# Tuning an antibody against a clostridial glycosyltransferase

The target is a family 2 glycosyltransferase from Clostridia, possibly just one domain of the protein. The site is a patch of helices and neighboring loops, approached by an antibody Fv made of heavy-chain (HC) and light-chain (LC) variable domains.

Target sequence: MEYVISIIIPVYNAASCILKAFKSLEAQTIGFENLKIIAVDDCSIDNSYEIIQKYAELYNNVVVMQTKENTKSASAPRNLALSKVDTKYIMFLDSDDYYEPDACKQLYEAIEKNDVDIVTGYYREISSDDFSIINERAPSCQLSDKRKEYHFPQDYGIMHEVRQIFWCKIYKT

Starting antibody: VH: QVQLQESGPGLVAPSQSLSITCTVSGFSLKSAYINWVRQPPGKGLEWLGMIILDIITSYNSALKSRLSISKDNSKSQVFLKMNSLHTDDTARYYCAREEALGLEYWGQGTTVTVSS VL: DIVLTQSPASLSASVGETVTITCRASGNVERLVAWYQQKQGKSPQLLVYYASYLADGVPSRFSGSGSGTQYSLKINSLQPDDFGSYYCQHFDFLLWTFGGGTKLEIK

Computed backbone of the complex, before any changes:
Amino acid sequence: MEYVISIIIPVYNAASCILKAFKSLEAQTIGFENLKIIAVDDCSIDNSYEIIQKYAELYNNVVVMQTKENTKSASAPRNLALSKVDTKYIMFLDSDDYYEPDACKQLYEAIEKNDVDIVTGYYREISSDDFSIINERAPSCQLSDKRKEYHFPQDYGIMHEVRQIFWCKIYKT
Amino acid sequence: QVQLQESGPGLVAPSQSLSITCTVSGFSLKSAYINWVRQPPGKGLEWLGMIILDIITSYNSALKSRLSISKDNSKSQVFLKMNSLHTDDTARYYCAREEALGLEYWGQGTTVTVSS
Amino acid sequence: DIVLTQSPASLSASVGETVTITCRASGNVERLVAWYQQKQGKSPQLLVYYASYLADGVPSRFSGSGSGTQYSLKINSLQPDDFGSYYCQHFDFLLWTFGGGTKLEIK
């Protein structure tokens, strides 16, 4: 079994949106079979856990875990997921977000091409009222003292895009 | 070979119910996202509803009081029911499998005529 | 609910010409737009998904573009086999909607 990226998805009360996140992973141009998906339920009170369990029964690249109790800490489900990572790279996906089809492939190719530990995408937030841009944060290329980072240029891929998973990062483990 | 095939009654009287079966092969129905779409004669496509993972159904808001979608994974069949038929429910009815954020695979459709 | 308005409703063009069909959404659809071709008497066929990605086996003379509320399908170098109807479609998690269609006649 040879996965390229582990996708970590913390899940809490996400029954209405988690399938959209999963569908976006199925549509990835890097190939769904190349992703290891680790979904961690943080003791949801809705149908979230049942949904992700049924999803995992269909695909052998999907691992489901559950915290013992809801700790109200985003780090607890992420730390639990990290115990199952065996890939060179990881990415985080919030259960109410989704990736554009090229997201994993573009970030993977960038981190492989550049000698860096992190690659960051950009994001744009769109007003639901008038479809104007509320927030826009474009990545830049920079290096840190402890970790090398690559950020896409500000205007790369930003032209005329609806808000996507702009704050998408890939990490070398 | 992904295949979907619709099977329906052909002719149905107004006020009665419609039942159509979509039989699938070449893939596991359990993991599939199945949609129903209809097309009245000479008109465009109209989405009716979908079923995912045995536990999620969604319907066209204008029709949802009359629609029911269910499936039987062991028979590889998806079912569409529509109650209280009108003559303007006359259409070709399709089932389609969603893939890559679109309806990639379609059945050939079955024509249903609603008339006395 | 999102409403999709296609234009033109019909058009005629010659083999070798380039045509563009547009789809306008009543609200931001976040590039969750697909395009379908339907030849007379046949089932629809997916051409484009997520606004600009070609479905498998679709010739590169087809291309999709757009963002926000405005989307387009472009067909370069029309072939006789391109005759038929074209539909845009919006997808979200629970709701799907088709545009009214565009009939393309080849002269």

Numbering is sequential along each chain and follows no antibody scheme. The target site mixes nonpolar and aromatic residues, including L19, I51, L58 and Y98, with charged ones, including K23, E26 and D102.

All structures and outcomes here are computed rather than measured, with each effect drawn from a comparison of predicted interfaces. Each trial mutates the working design, the best one so far, and is judged against it.

## Trial 1

What does LC L94Y, in CDR-L3, do to the starting antibody?

It is predicted to be helpful and enters the working design. The leucine has no consistent partner, whereas the tyrosine lies against target S16 and L19 and hydrogen-bonds to the backbone of A15 and L19. The antibody repositions, with LC F93 moving from target S16 and L19 to K23. The aromatic ring plausibly fills a space that leucine leaves unused.

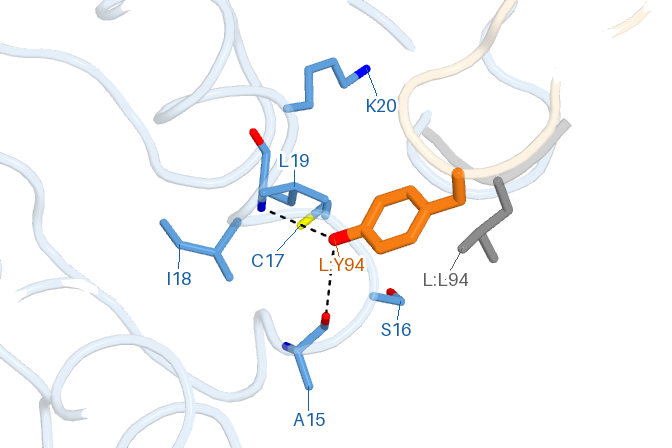
LC L94Y near target A15, S16 and L19, with the old side chain in gray, the new in orange and target residues in blue. Throughout, dashed lines are the polar contacts of just the one model drawn; some don't hold up in repeat predictions, and the text doesn't count them.

## Trial 2

How does LC Y53E, in CDR-L2, fare?

The mutation is predicted to be very harmful and is dropped. The tyrosine rests on target P101 and D102 and hydrogen-bonds to the latter. With glutamate, the antibody cannot be placed reliably, so there are no new contacts to inspect. Repulsion between the added carboxylate and target D102 is a likely cause.

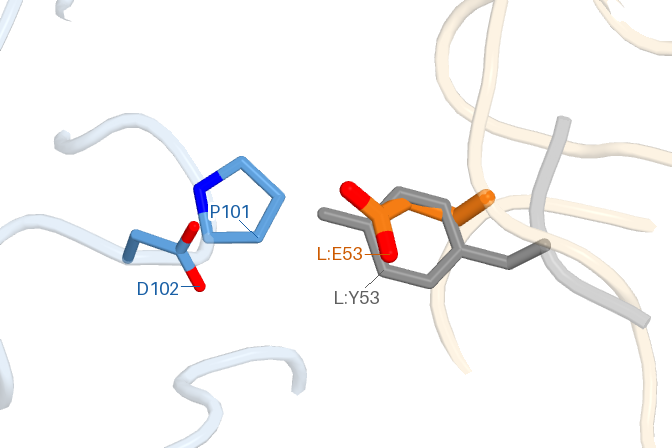
LC Y53E with target P101 and D102.

## Trial 3

What about LC Y53K at the same position?

This one is predicted to be helpful, and it is kept. Lysine maintains contact with target P101 and replaces the hydrogen bond to D102 with a salt bridge, although the adjusted pose separates LC Y50 from target Y98. Lysine beats tyrosine, which far outdoes glutamate, suggesting that complementing the aspartate's charge matters more than having a ring.

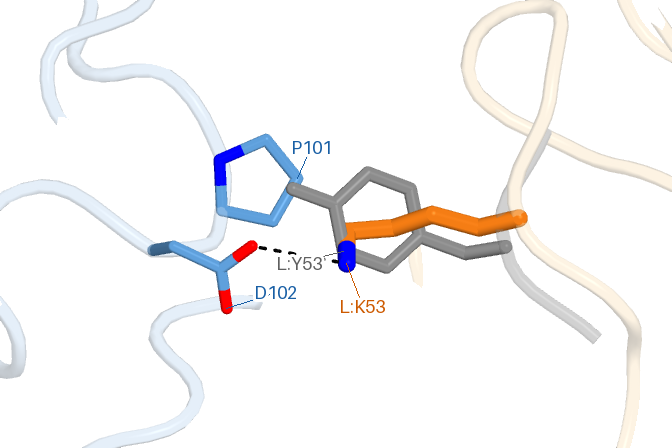
LC Y53K beside target P101 and D102.

## Trial 4

What follows from LC Y94R in CDR-L3?

Arginine is predicted to be strongly harmful, so tyrosine stays. The tyrosine sits against target S16, C17 and L19 and bonds to their backbone, while arginine only grazes S16. In the altered pose, LC F93 also loses target K23 and Y98. A flexible, charged chain probably fits this surface poorly, especially with target K20 and K23 nearby.

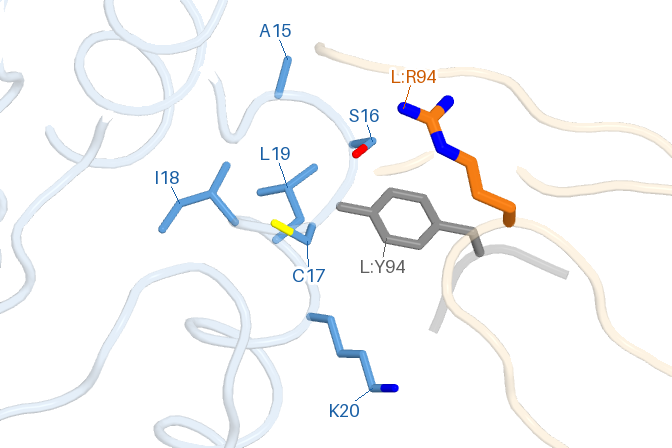
LC Y94R along the target stretch from A15 to K20.

## Trial 5

What happens when HC S31R, in CDR-H1, is paired with LC Y50P, in CDR-L2?

Together they are predicted to be very harmful, and the pair is discarded. Beforehand, HC S31 touches target L58, and LC Y50 covers target E100 and P101. Afterward, no dependable arrangement of the complex emerges. Proline removes an aromatic surface and could distort the loop, but this trial alone cannot apportion the blame.

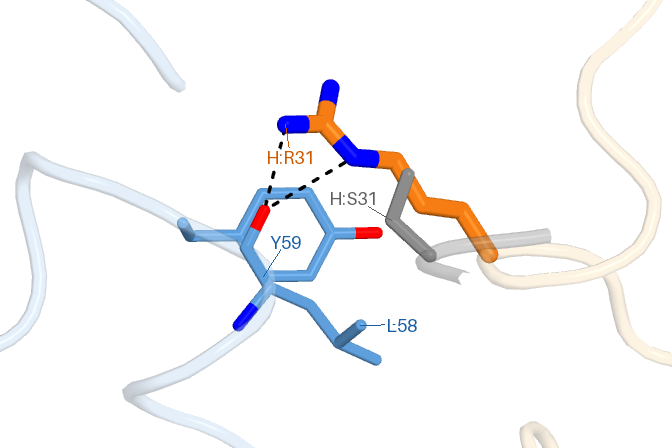
HC S31R with target L58 and Y59.

## Trial 6

What if HC S31R comes with HC A100N, in CDR-H3?

This pair is predicted to be helpful, and both mutations carry forward. Where serine simply touches target L58, arginine hydrogen-bonds to its backbone and reaches Y59. HC position 100 stays peripheral, brushing target A27 as alanine and both K23 and A27 as asparagine.

The arginine's reach is an appealing explanation, but the pose moves and neither mutation is tested alone. The result does make LC Y50P the likelier culprit in trial 5.

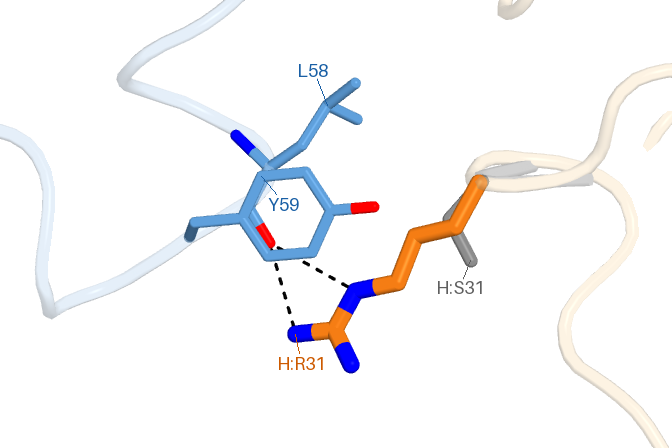
HC S31R near target L58 and Y59, with the old antibody overlaid on the new pose.

## Trial 7

How does LC Y94W affect the working design?

It is predicted to be harmful and is not adopted. Tyrosine contacts target L19 and bonds to the backbone of S16 and K20. Tryptophan touches S16 and L19 without those bonds, and as the antibody shifts, LC F93 parts from target Y98. The double ring may be too bulky to settle in the same way.

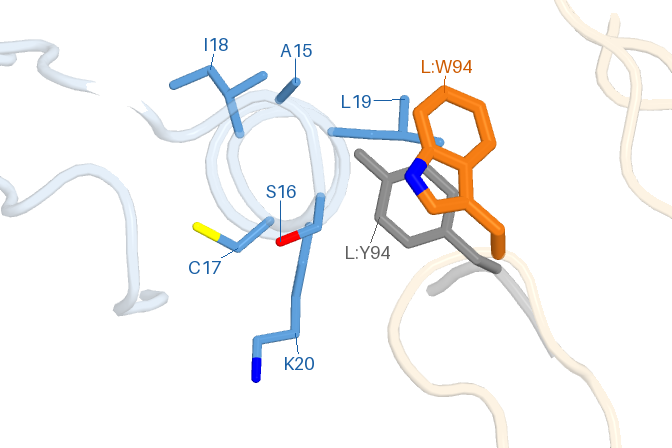
LC Y94W beside target S16, L19 and K20.

## Trial 8

And what does LC Y94I do?

Isoleucine is also predicted to be harmful, leaving tyrosine in place. The contacts with target S16, L19 and K20 disappear with no lasting replacement, and the pose changes. This echoes the original leucine: hydrophobicity alone seems insufficient, perhaps because these branched side chains lack a ring's reach and flat face.

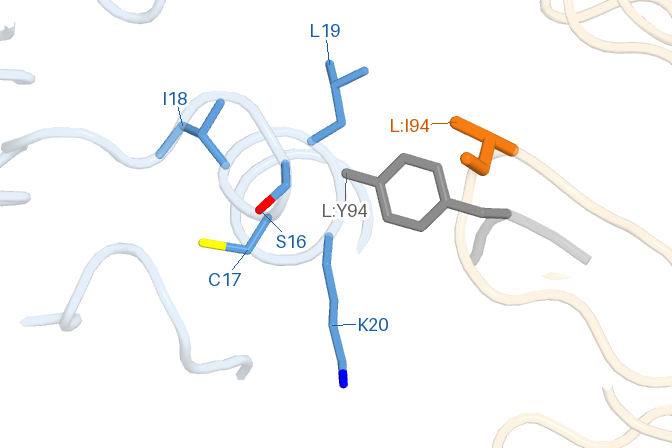
LC Y94I with target residues S16 through K20.

## Trial 9

What is the combined effect of LC Y50F and LC Y94F?

The combination is predicted to be severely harmful and is set aside. Each mutation removes a hydroxyl. LC F50 retains target E100 and P101 and adds Y98. LC F94 touches only target S16, giving up L19 and the backbone hydrogen bonds. The pose also moves, costing LC F93 its contact with target Y98. Either mutation, or their interplay, could be responsible.

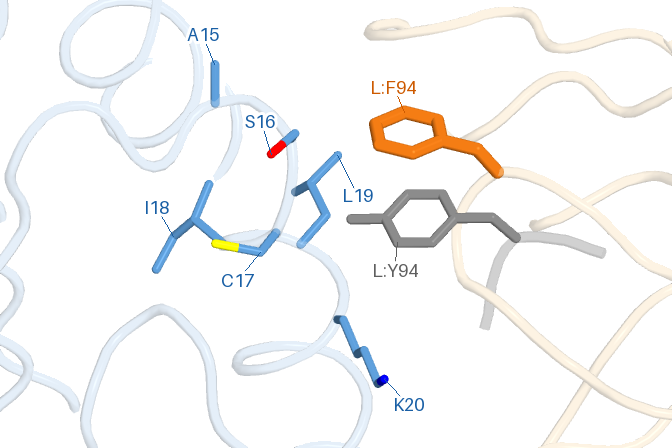
LC Y94F near target S16, L19 and K20.

## Trial 10

How does HC I56E, in CDR-H2, turn out?

Glutamate is predicted to be helpful and joins the working design. Both the old and new side chains lean on target L19, and elsewhere LC Y94 gains contact with target S16. Glutamate's methylene groups can meet a leucine while its charge remains in water, but the contacts do not clearly explain the improvement.

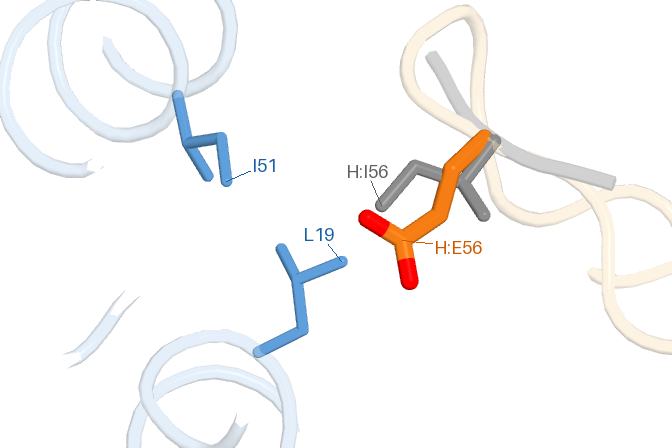
HC I56E with target L19 and I51.

## Trial 11

What comes of HC Y33N in CDR-H1?

The change is predicted to be harmful, so it is left out. Tyrosine lies along target K23 and E26 and hydrogen-bonds to E26. Asparagine makes only a glancing contact with K23, and the antibody shifts. Although it can form hydrogen bonds, it is probably too short to reach the same partner.

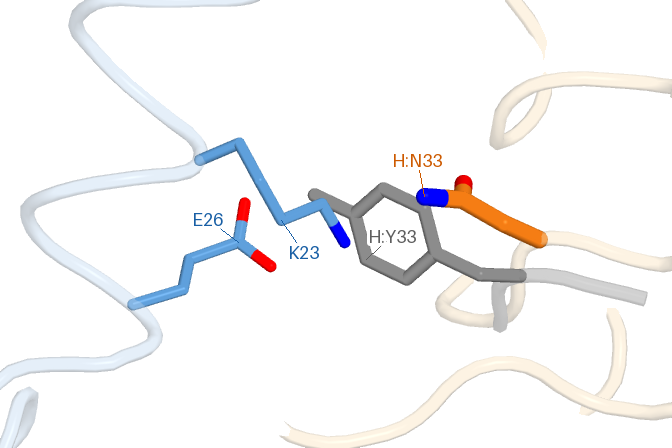
HC Y33N beside target K23 and E26.

## Trial 12

How does HC Y33R fare alongside LC L32I, in CDR-L1?

The two are predicted to be harmful, and neither is retained. Arginine turns the hydrogen bond with target E26 into a salt bridge, but brings its positive charge close to target K23. LC position 32 contacts target Y98 with either side chain. Repulsion may outweigh the new bridge, though the LC mutation could contribute too.

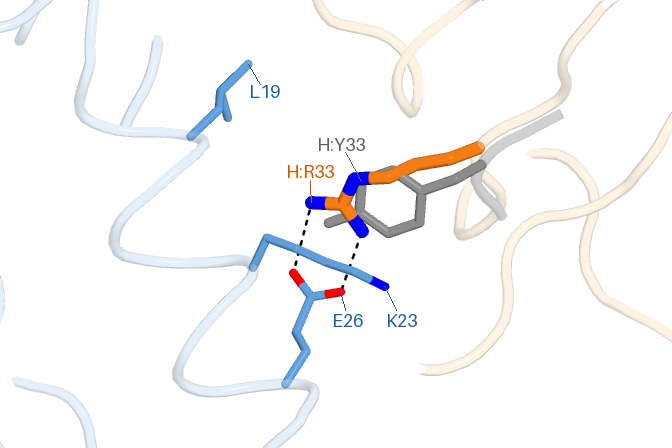
HC Y33R with target L19, K23 and E26.

## Trial 13

What does HC E99Q, in CDR-H3, change?

It is predicted to be harmless, with no clear gain, so the working design stands. Glutamate and glutamine both merely skim target K23. The negative charge here apparently contributes little, and it is the neighboring HC E98 that forms a salt bridge with that lysine.

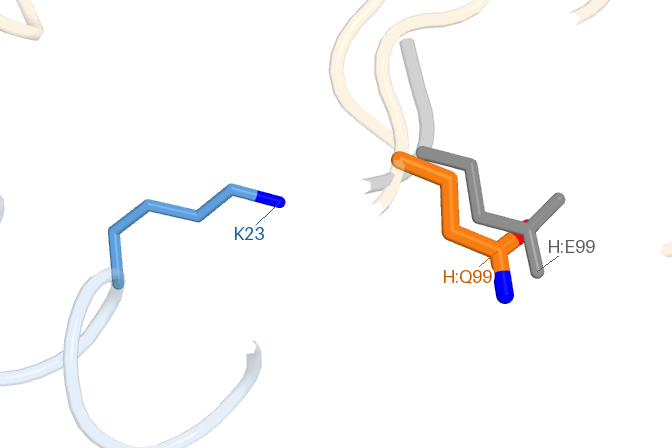
HC E99Q near target K23.

## Trial 14

What results from HC I55Y, in CDR-H2, together with HC E99W?

This pairing is predicted to be very harmful and is rejected. HC I55 nestles among target L19, I51, K54 and Y55, while tyrosine keeps only L19 and I51. HC W99 loses the faint contact with target K23, and the displaced pose takes HC E56 off target L19. An oversized ring at HC position 55 is a plausible cause, but the tryptophan cannot be excluded.

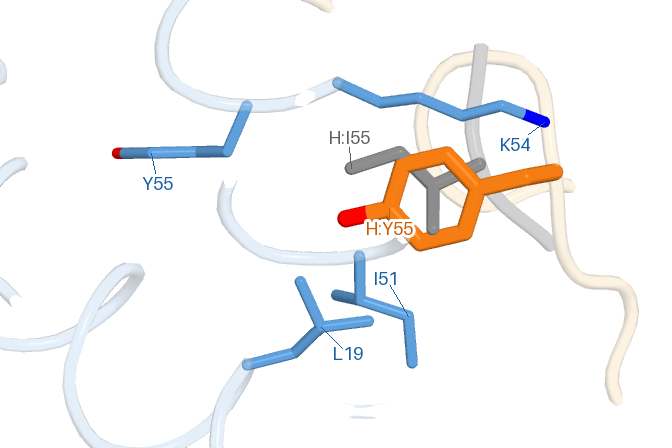
HC I55Y among target L19, I51, K54 and Y55.

## Trial 15

What is the effect of HC E99G?

Glycine is predicted to be harmless but no better, and glutamate remains. Removing the side chain sacrifices only a marginal contact with target K23. Together with the glutamine result, this suggests that the interface depends little on this side chain.

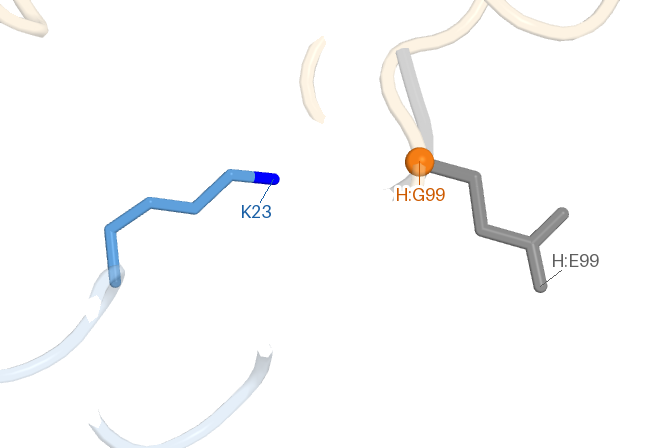
HC E99G with target K23.

## Trial 16

How does LC Y94F behave on its own?

Alone it is predicted to be harmless, roughly matching the working design, which keeps tyrosine. Phenylalanine gives up the backbone hydrogen bonds to target S16, L19 and K20, and its ring lies against L19, K20 and K23 instead of S16, C17 and L19. LC F93 gains a backbone hydrogen bond to target K23.

A single six-membered ring therefore seems to matter more than the hydroxyl. Suspicion in trial 9 moves toward LC Y50F or the combination, although that design also lacked HC I56E.

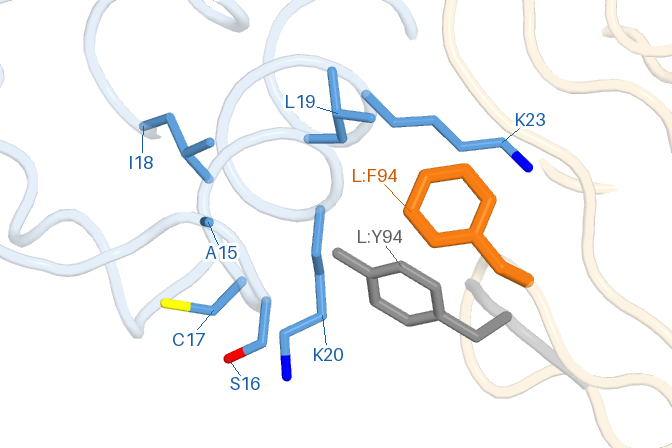
LC Y94F beside target S16, L19, K20 and K23.

## Trial 17

What happens with HC R31Q in CDR-H1?

The swap is predicted to be harmless, offering no advantage, so arginine stays. Glutamine reproduces both the hydrogen bond to the backbone of target L58 and the contact with Y59. A long hydrogen-bond donor appears sufficient, with or without positive charge.

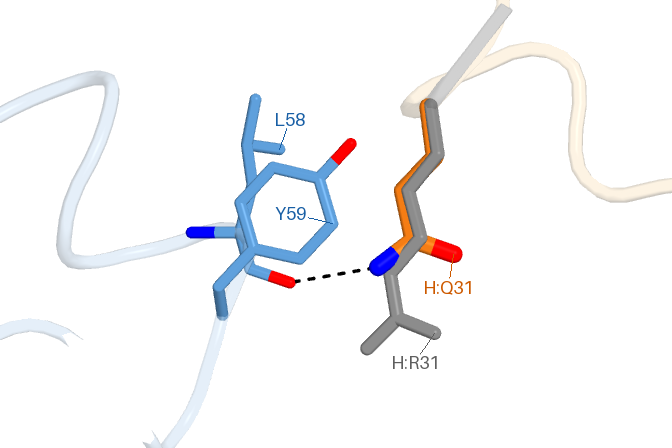
HC R31Q near target L58 and Y59.

## The resulting design and what the target favors

The best design is the one from trial 10, carrying HC S31R, I56E and A100N with LC Y53K and L94Y. It is predicted to be far better than the start, and its interface is modelled with confidence.

Final antibody: VH: QVQLQESGPGLVAPSQSLSITCTVSGFSLKRAYINWVRQPPGKGLEWLGMIILDIETSYNSALKSRLSISKDNSKSQVFLKMNSLHTDDTARYYCAREENLGLEYWGQGTTVTVSS VL: DIVLTQSPASLSASVGETVTITCRASGNVERLVAWYQQKQGKSPQLLVYYASKLADGVPSRFSGSGSGTQYSLKINSLQPDDFGSYYCQHFDFYLWTFGGGTKLEIK

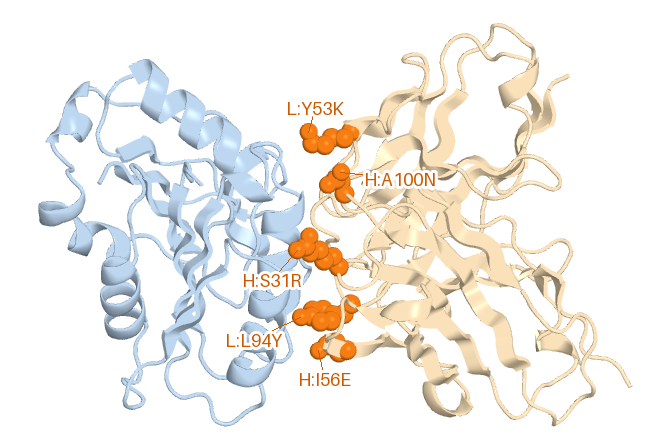
The whole final complex, with the target in pale blue, the antibody in pale orange and the mutated side chains as orange spheres.

On the LC, the predictions favor tyrosine or phenylalanine at position 94, against the target surface around L19, over aliphatic residues, tryptophan and especially arginine. At LC position 53 they favor lysine opposite target D102 and strongly disfavor glutamate. LC Y50, over target E100 and P101, is safest retained, although its replacements appear only in pairs. LC E30, L32 and F93 complete this side by contacting target Y98.

On the HC, the predictions favor tyrosine at position 33, long and uncharged beside the opposite charges of target K23 and E26. They support keeping the compact, nonpolar HC I55 and placing glutamate at HC position 56, both against target L19. Arginine and glutamine serve about equally at HC position 31, reaching the backbone of target L58. HC E98 supplies a modelled salt bridge to target K23 that no trial tests, while HC position 99 tolerates losing its charge or its side chain.

Overall, the predictions favor side chains sized to the local surface, and charges chosen with every nearby target residue in mind.